# Tuning a nanobody against a carboxymuconolactone decarboxylase-like protein

An arginine on one of the target's helices faces residues from all three of the nanobody's binding loops. Around it lies a mostly helical surface that mixes charged, polar and hydrophobic side chains. The target is a carboxymuconolactone decarboxylase-like domain-containing protein from Actinomycetes, and the binder is a 116-residue nanobody (VHH). Every structure and outcome described here is computed, not measured.

Target sequence: MTGTPPLAQQLTPARLDRDDGYRMLNLLQDNATQQATLPGLETIAPGFADWVVTALFGGTYQRPGLSLRDRQVANLAALTALGGVDPQLTGHVRTSLRAGLSREEIIEVFVHLAPYIGVPKALAGLRVAAAALAEAERP

Starting nanobody: QVQLQESGGGLVQAGGSLRLSCVASGRITDDTNMVWFRQAPGKERKFVAAILNKSTYYAESVKGRFTISRDNAKNTVHLQMNSLKPEDTAVYYCHSSYPRSPDEYWGKGTQVTVSS

Modelled complex:
């Protein structure tokens, strides 16, 4: 028996697969969330939505090394730091609820980000999150 | 339209087991996403377990205790729930979708109550 195997051997890659992408998307996002974050782009950017779904949901989400929940925490952090992507941030707040984060846990992500990304960006993210969480409570 | 009917819920003591079943009115294949969600009173529906194609996924809170399985010949999906905790108390919903359709299908739910 060898000792600790190399890191690369401890990691499992995923194949990029479009149908696996849409299966994962349908698990994580209801129809309304999908329409809000990936509106019909076929008239102006044919194939781009398929590429996004394939690369993200059919790619990085297929890797077993992080849970779906932990991937959502990473997504909320990255989208907040990026800024200017409120539709995607809104959609990923909704996705985080579906992936099993509580409303309280989602708010704590943004609060924790303040010392890392600055208070104004954290406040902007909190406003998006508060609106998305309020909308999720309404029928 | 696909109709889903859950069964197998009930009252059970902590540490016990239950097996939920969901029967679909339409054909189930490997392309059909079959998912269990649960909803505690006053909370959002949360993912529990899924079969997507041949891969299974579990919420962290149930991993190692719950097992999802599918019988395509009987149009049925099962959730075996072991080592149940009071925190598992919820209405459990069966959910189905297909990767090339935006439509979602939900069952009416089955109550699981775990007493301490």
């Amino acid at each position: 028996m060898t000792g600790t195997p190399p890191l690369a051997q401890q990691l499992t890659p995923a194949r990029l697969d479009r149908d696996d992408g849409y299966r994962m998307l349908n698990l994580l996002q209801d129809n309304a969330t999908q329409q809000a974050t990936l509106p019909g782009l076929e008239t102006i950017a044919p194939g781009f939505a398929d590429w996004v779904v394939t690369a993200l949901f059919g790619g990085t989400y297929q890797r077993p090394g992080l849970s779906l929940r932990d991937r959502q925490v990473a997504n909320l952090a990255a989208l907040t730091a990026l800024g200017g992507v409120d539709p995607q941030l809104t959609g990923h707040v909704r996705t985080s609820l579906r992936a099993g984060l509580s409303r309280e846990e989602i708010i704590e992500v943004f609060v924790h980000l303040a010392p890392y990304i600055g208070v104004p960006k954290a406040l902007a993210g909190l406003r998006v999150a508060a609106a998305a969480l309020a909308e999720a409570e309404r029928p | 339209q696909v109709q889903l009917q859950e069964s197998g819920g009930g009252l059970v003591q902590a540490g016990g087991s239950l097996r939920l079943s969901c029967v679909a009115s339409g054909r189930i294949t490997d392309d059909t996403n079959m998912v269990w969600f649960r909803q505690a009173p006053g909370k959002e529906r949360k993912f529990v377990a899924a079969i997507l194609n041949k891969s299974t996924y579990y919420a962290e809170s149930v991993k190692g205790r719950f097992t999802i399985s599918r019988d395509n010949a009987k149009n049925t999906v099962h959730l075996q729930m072991n080592s149940l905790k009071p925190e598992d108390t919820a209405v459990y919903y069966c959910h189905s979708s297909y990767p090339r359709s935006p439509d979602e299908y939900w069952g009416k739910g089955t109550q699981v109550t775990v007493s301490s």

Residues are numbered sequentially along each chain, not by an antibody scheme. The arginine is target R23, met by the binder's D31 and N33 in CDR1, L52 and N53 in CDR2, and P99 in CDR3. All mutations are in the binder, and each variant is built on and compared with the running best, initially the starting nanobody.

## 1. N53D, P99N and P102A

What happens when N53D in CDR2 is combined with P99N and P102A in CDR3?

Predicted affinity is far lower, and the complex cannot be modelled reliably. Binder N53 and P99 both rest against target R23 beforehand, while P102 only grazes target N31. Removing two prolines may loosen CDR3, but no mutation can be singled out.

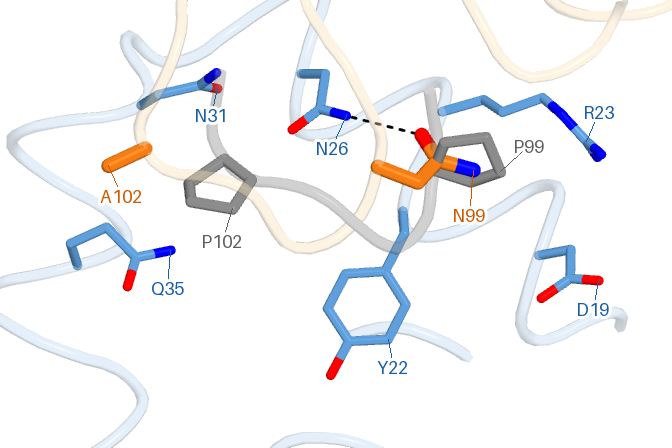
P99N and P102A near target D19, R23, N26 and N31, with old side chains gray, new ones orange and target residues blue. The close-ups each come from a single predicted structure, whose polar contacts are dashed; the text counts only contacts that most of the models share.

## 2. N33T, Y57H and E104D

How does the design fare with N33T, Y57H and E104D, one in each loop?

The predicted effect is strongly negative, leaving no dependable binding geometry. Originally, binder N33 hydrogen-bonds to the backbone of target R23, Y57 contacts target M24 and Q62, and E104 forms a salt bridge with target R98. Any of these could suffer from the altered shape or shorter reach.

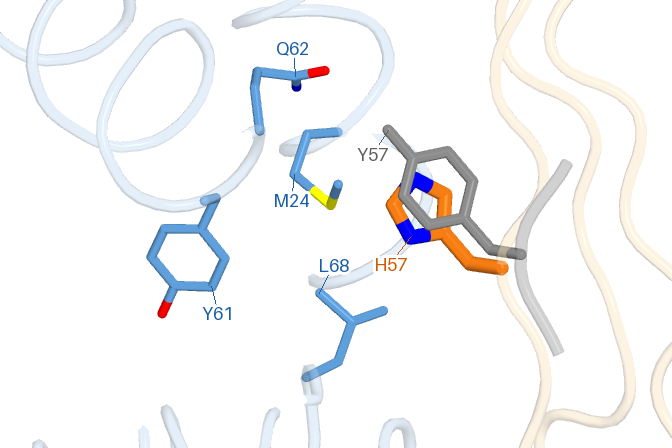
Y57H beside target M24, Y61, Q62 and L68.

## 3. S97M

What does S97M, a longer and more hydrophobic side chain in CDR3, do?

It lowers predicted affinity sharply, and the nanobody's placement becomes uncertain. The serine only brushes target N26, so lost contacts hardly explain the result. Methionine may be too bulky for this polar spot.

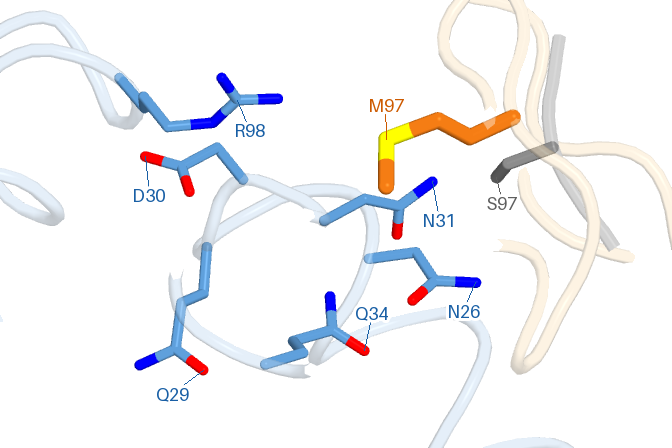
S97M near target N26, D30, N31 and R98.

## 4. S55K, H95F and D103K

What follows from S55K in CDR2 together with H95F and D103K in CDR3?

Predicted affinity is higher, and this variant becomes the running best. Binder S55 has no stable partner, whereas the longer lysine hydrogen-bonds to target Q62. F95, like the histidine, only skims target N26 and R98, and position 103 makes no lasting contact in either form.

Elsewhere, binder S101 gains a backbone hydrogen bond to target N26, and E60 leaves target S67. The lysine's reach is a plausible contributor, but the three mutations are not tested separately.

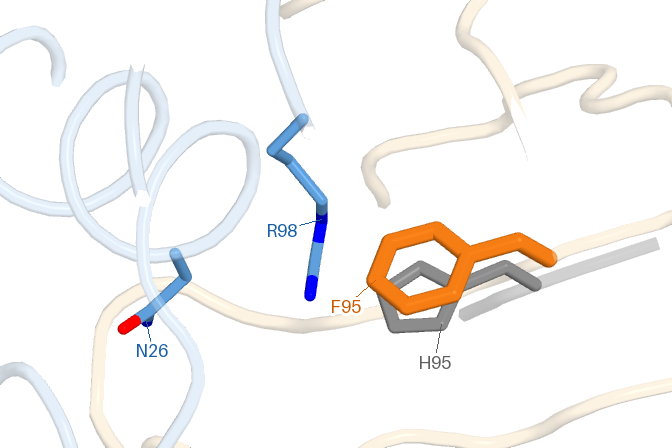
H95F near target N26 and R98.

## 5. Y57E, F95Y and P99G

Where does combining Y57E in CDR2 with F95Y and P99G in CDR3 lead?

Predicted affinity ends up much lower, with no trustworthy model of the complex. In the running best, binder Y57 lies against target M24 and L68, P99 meets target R23, and F95 makes only glancing contact. A charge beside hydrophobic residues or a flexible glycine could each be costly, though their effects cannot be separated.

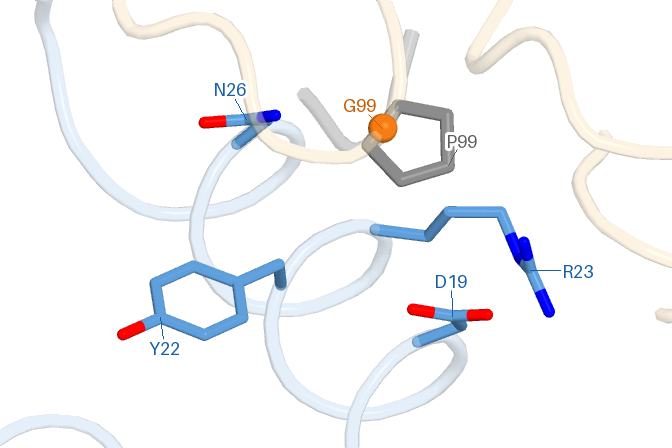
P99G near target D19, Y22, R23 and N26.

## 6. N33D

What comes of N33D, which swaps an amide for a carboxylate in CDR1?

The predicted effect is positive, and D33 joins the running best. Binder residue 33 still lies against target R23, but trades its hydrogen bond to the arginine's backbone for a salt bridge. Adding a complementary charge at nearly unchanged size probably explains the gain.

Other contacts shift too. Binder K46 and F47 gain hydrogen bonds to the target backbone at L101 and R98, and N53 gains one to target D20. Binder Y57, S101 and E104 lose contacts with target L68, N26 and D30, respectively.

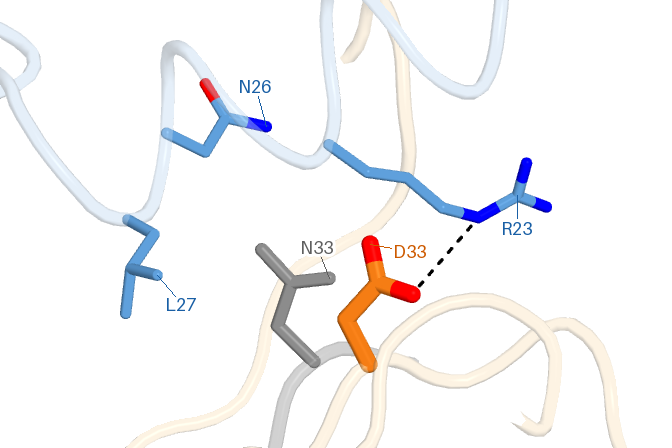
N33D beside target R23, N26 and L27.

## 7. P99N, R100K and P102L

How does CDR3 respond to P99N, R100K and P102L together?

Predicted affinity is far lower. Binder N99 keeps the proline's contact with target D19 but loses R23. K100 merely grazes target R18, giving up the arginine's salt bridge with D19 and its packing against Y22. L102 lacks the proline's backbone hydrogen bond to target N31.

Binder S97 gains a hydrogen bond to target N26, but K46 and K55 lose polar links to target L101 and D20. The loop's grip appears broadly weakened, with no one mutation isolated as the cause.

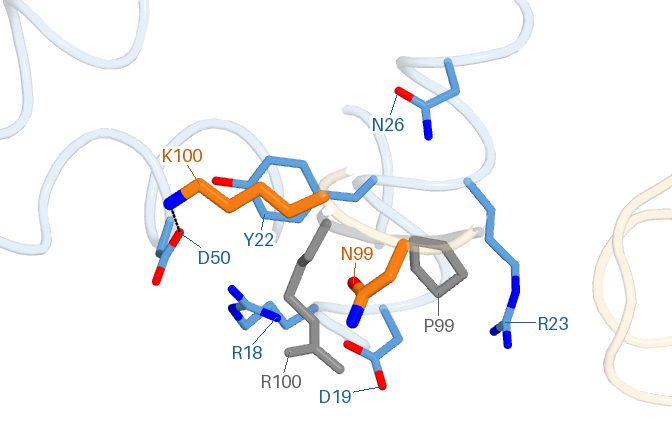
P99N and R100K near target R18, D19, Y22 and R23.

## 8. N53I, P102S and E104S

What is the result of N53I in CDR2 with P102S and E104S in CDR3?

The variant has a large negative predicted effect and no reliably placed interface. In the running best, binder N53 hydrogen-bonds to target D20, while P102 and E104 both hydrogen-bond to target N31. Isoleucine's side chain cannot make such a bond, and serine has less reach than glutamate, so several losses may combine.

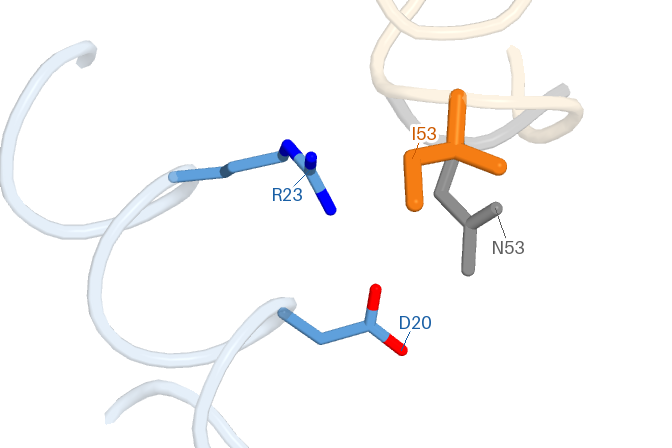
N53I beside target D20 and R23.

## 9. D33T, K55S and E104D

How do D33T, K55S and E104D, spread across the three loops, affect the design?

Predicted affinity drops steeply, and the binding arrangement is left unresolved. The mutations remove the charges behind binder D33's salt bridge with target R23 and K55's with target D20. They also shorten the side chain that reaches the backbone of target N31. Each is a plausible cost, but their shares are unknown.

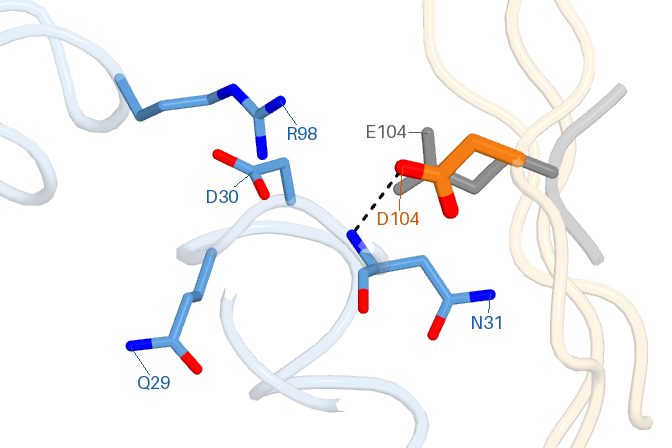
E104D near target Q29, D30, N31 and R98.

## 10. P102N

What does P102N do on its own in CDR3?

Predicted affinity is lower. The proline's backbone hydrogen bond to target N31 disappears, and the asparagine only skims target N31 and Q35, although binder S97 gains a hydrogen bond to target N26. The proline ring probably holds the backbone in a useful orientation.

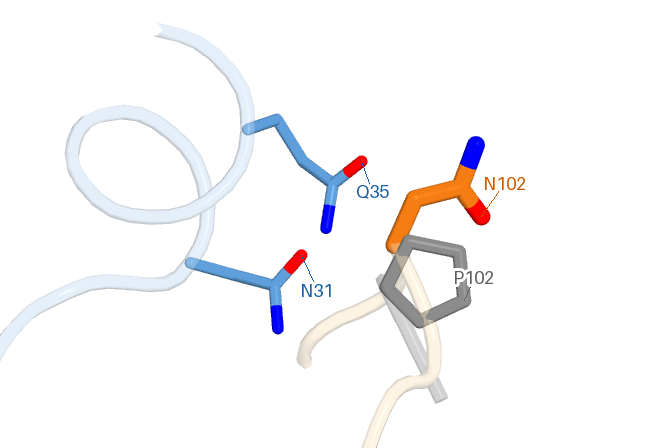
P102N beside target N31 and Q35.

## 11. P99E

What happens when P99E places an acid in CDR3?

The predicted effect is negative by a wide margin. Proline touches both D19 and R23 of the target, whereas glutamate loses R23 and sits against the like-charged D19. Repulsion and a less constrained loop probably outweigh the gains elsewhere, which include a salt bridge from binder E104 to target R98.

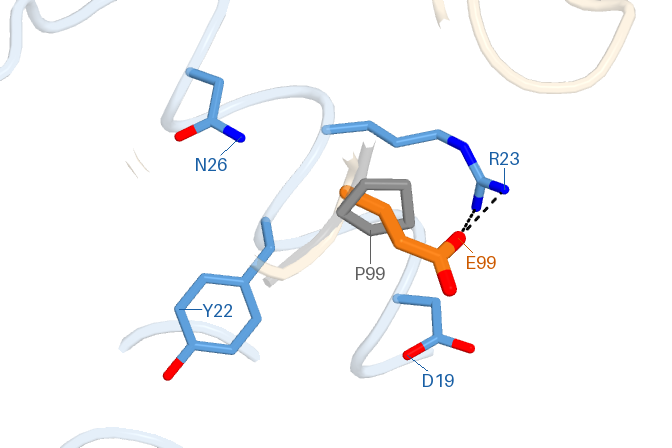
P99E near target D19, Y22, R23 and N26.

## 12. Y57V

How does Y57V, replacing an aromatic ring in CDR2 with a small branched side chain, turn out?

It gives lower predicted affinity. Tyrosine rests on target M24 and hydrogen-bonds to Q62, while valine only brushes target L27 and L68. Binder L52 also loses target L27, and K55 loses Q62. The position seems to need tyrosine's size, and perhaps its hydroxyl.

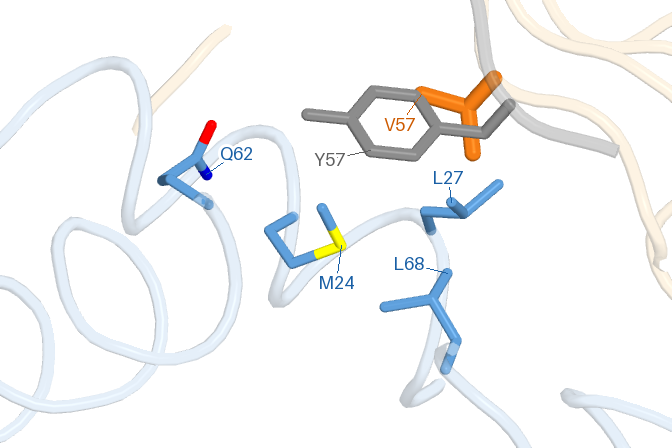
Y57V near target M24, L27, Q62 and L68.

## 13. Y98H

What is the effect of Y98H, a smaller and more polar ring in CDR3?

Predicted affinity rises, making this the running best. Both residues hydrogen-bond to target N26 through their backbone, so direct contacts do not explain the difference.

Elsewhere, binder F37, Y57 and F95 settle against target L27, L68 and N26, respectively, and R100 moves away from the like-charged target R18. The benefit may come indirectly from this reseating.

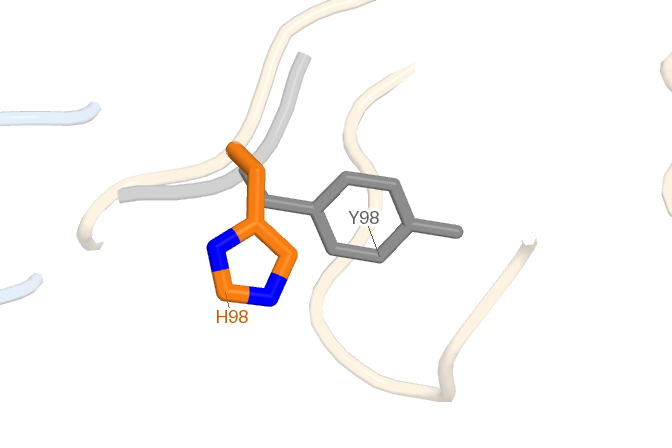
Y98H, with no target residue close enough to be drawn.

## 14. P99H

What does P99H, another histidine in CDR3, bring?

The predicted effect is negative. Histidine keeps the proline's contacts with target D19 and R23, adds hydrogen bonds to both, and reaches target Y22. Binder Y57 also regains its bond to target Q62.

However, binder F37 loses target L27, K46 loses its bond to the backbone of target L97, and N53 no longer nestles against target D20. As with the other replacements here, proline's compact shape and backbone restraint may matter more than polar groups.

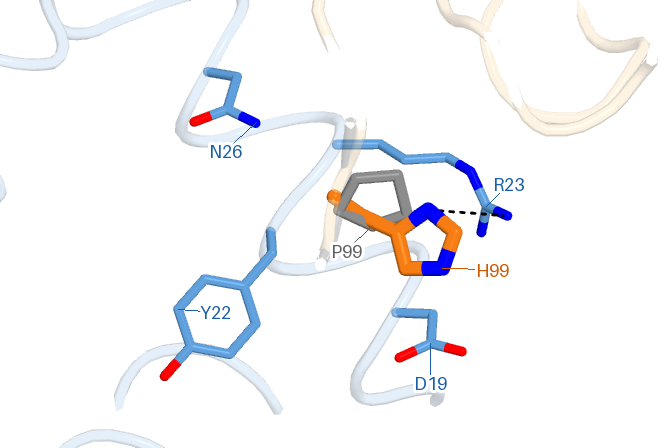
P99H near target D19, Y22, R23 and N26.

## 15. A50V

What follows when A50V enlarges a hydrophobic side chain in CDR2?

Predicted affinity is lower. Valine sits against target L27, which alanine only grazes, but binder L52 loses its own contact with that leucine. Binder K46 also loses its hydrogen bonds to the target backbone at L97 and L101. The extra bulk may nudge the surfaces out of alignment.

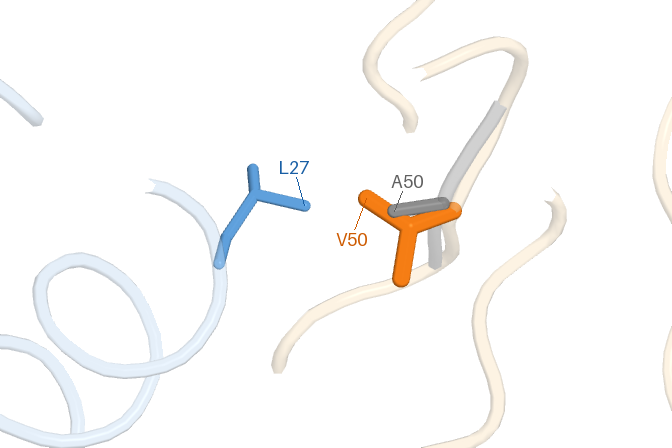
A50V beside target L27.

## What this target wants from a binder

The overall best is variant 13, carrying N33D, S55K, H95F, Y98H and D103K. Its predicted affinity is far higher than that of the starting nanobody, and its interface is modelled with confidence.

Final nanobody: QVQLQESGGGLVQAGGSLRLSCVASGRITDDTDMVWFRQAPGKERKFVAAILNKKTYYAESVKGRFTISRDNAKNTVHLQMNSLKPEDTAVYYCFSSHPRSPKEYWGKGTQVTVSS

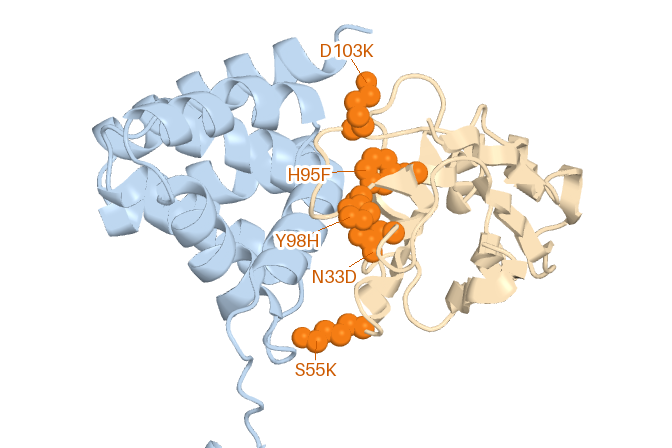
The whole final complex, with the target pale blue, the binder pale orange and side chains that differ from the start as orange spheres.

The predictions favor acidic side chains at binder positions 31 and 33, paired with target R23. The target's neighboring D19 and D20 are met by binder R100 and N53, a basic residue and a hydrogen-bond donor. K55 reaches target Q62, though its benefit is seen only alongside F95 and K103.

Target M24, L27 and L68 are covered by the hydrophobic and aromatic binder residues V35, F37, F47, L52 and Y57, with a small alanine preferred at 50. The framework also supplies polar anchors that no variant mutates: E44 pairs with target R103, while K46 and F47 bond to the target backbone at L97, R98 and L101.

In CDR3, the predictions favor prolines at 99 and 102, a small serine at 97, and histidine over tyrosine at 98. Together with E104, these residues line the target from D19 and R23 through N26 to N31 and Q35. They argue against replacing either proline, putting an acid at 99 beside target D19, shrinking Y57, or adding bulk at 50 or 97. An extra local contact can cost more than it gains when the rest of the interface shifts.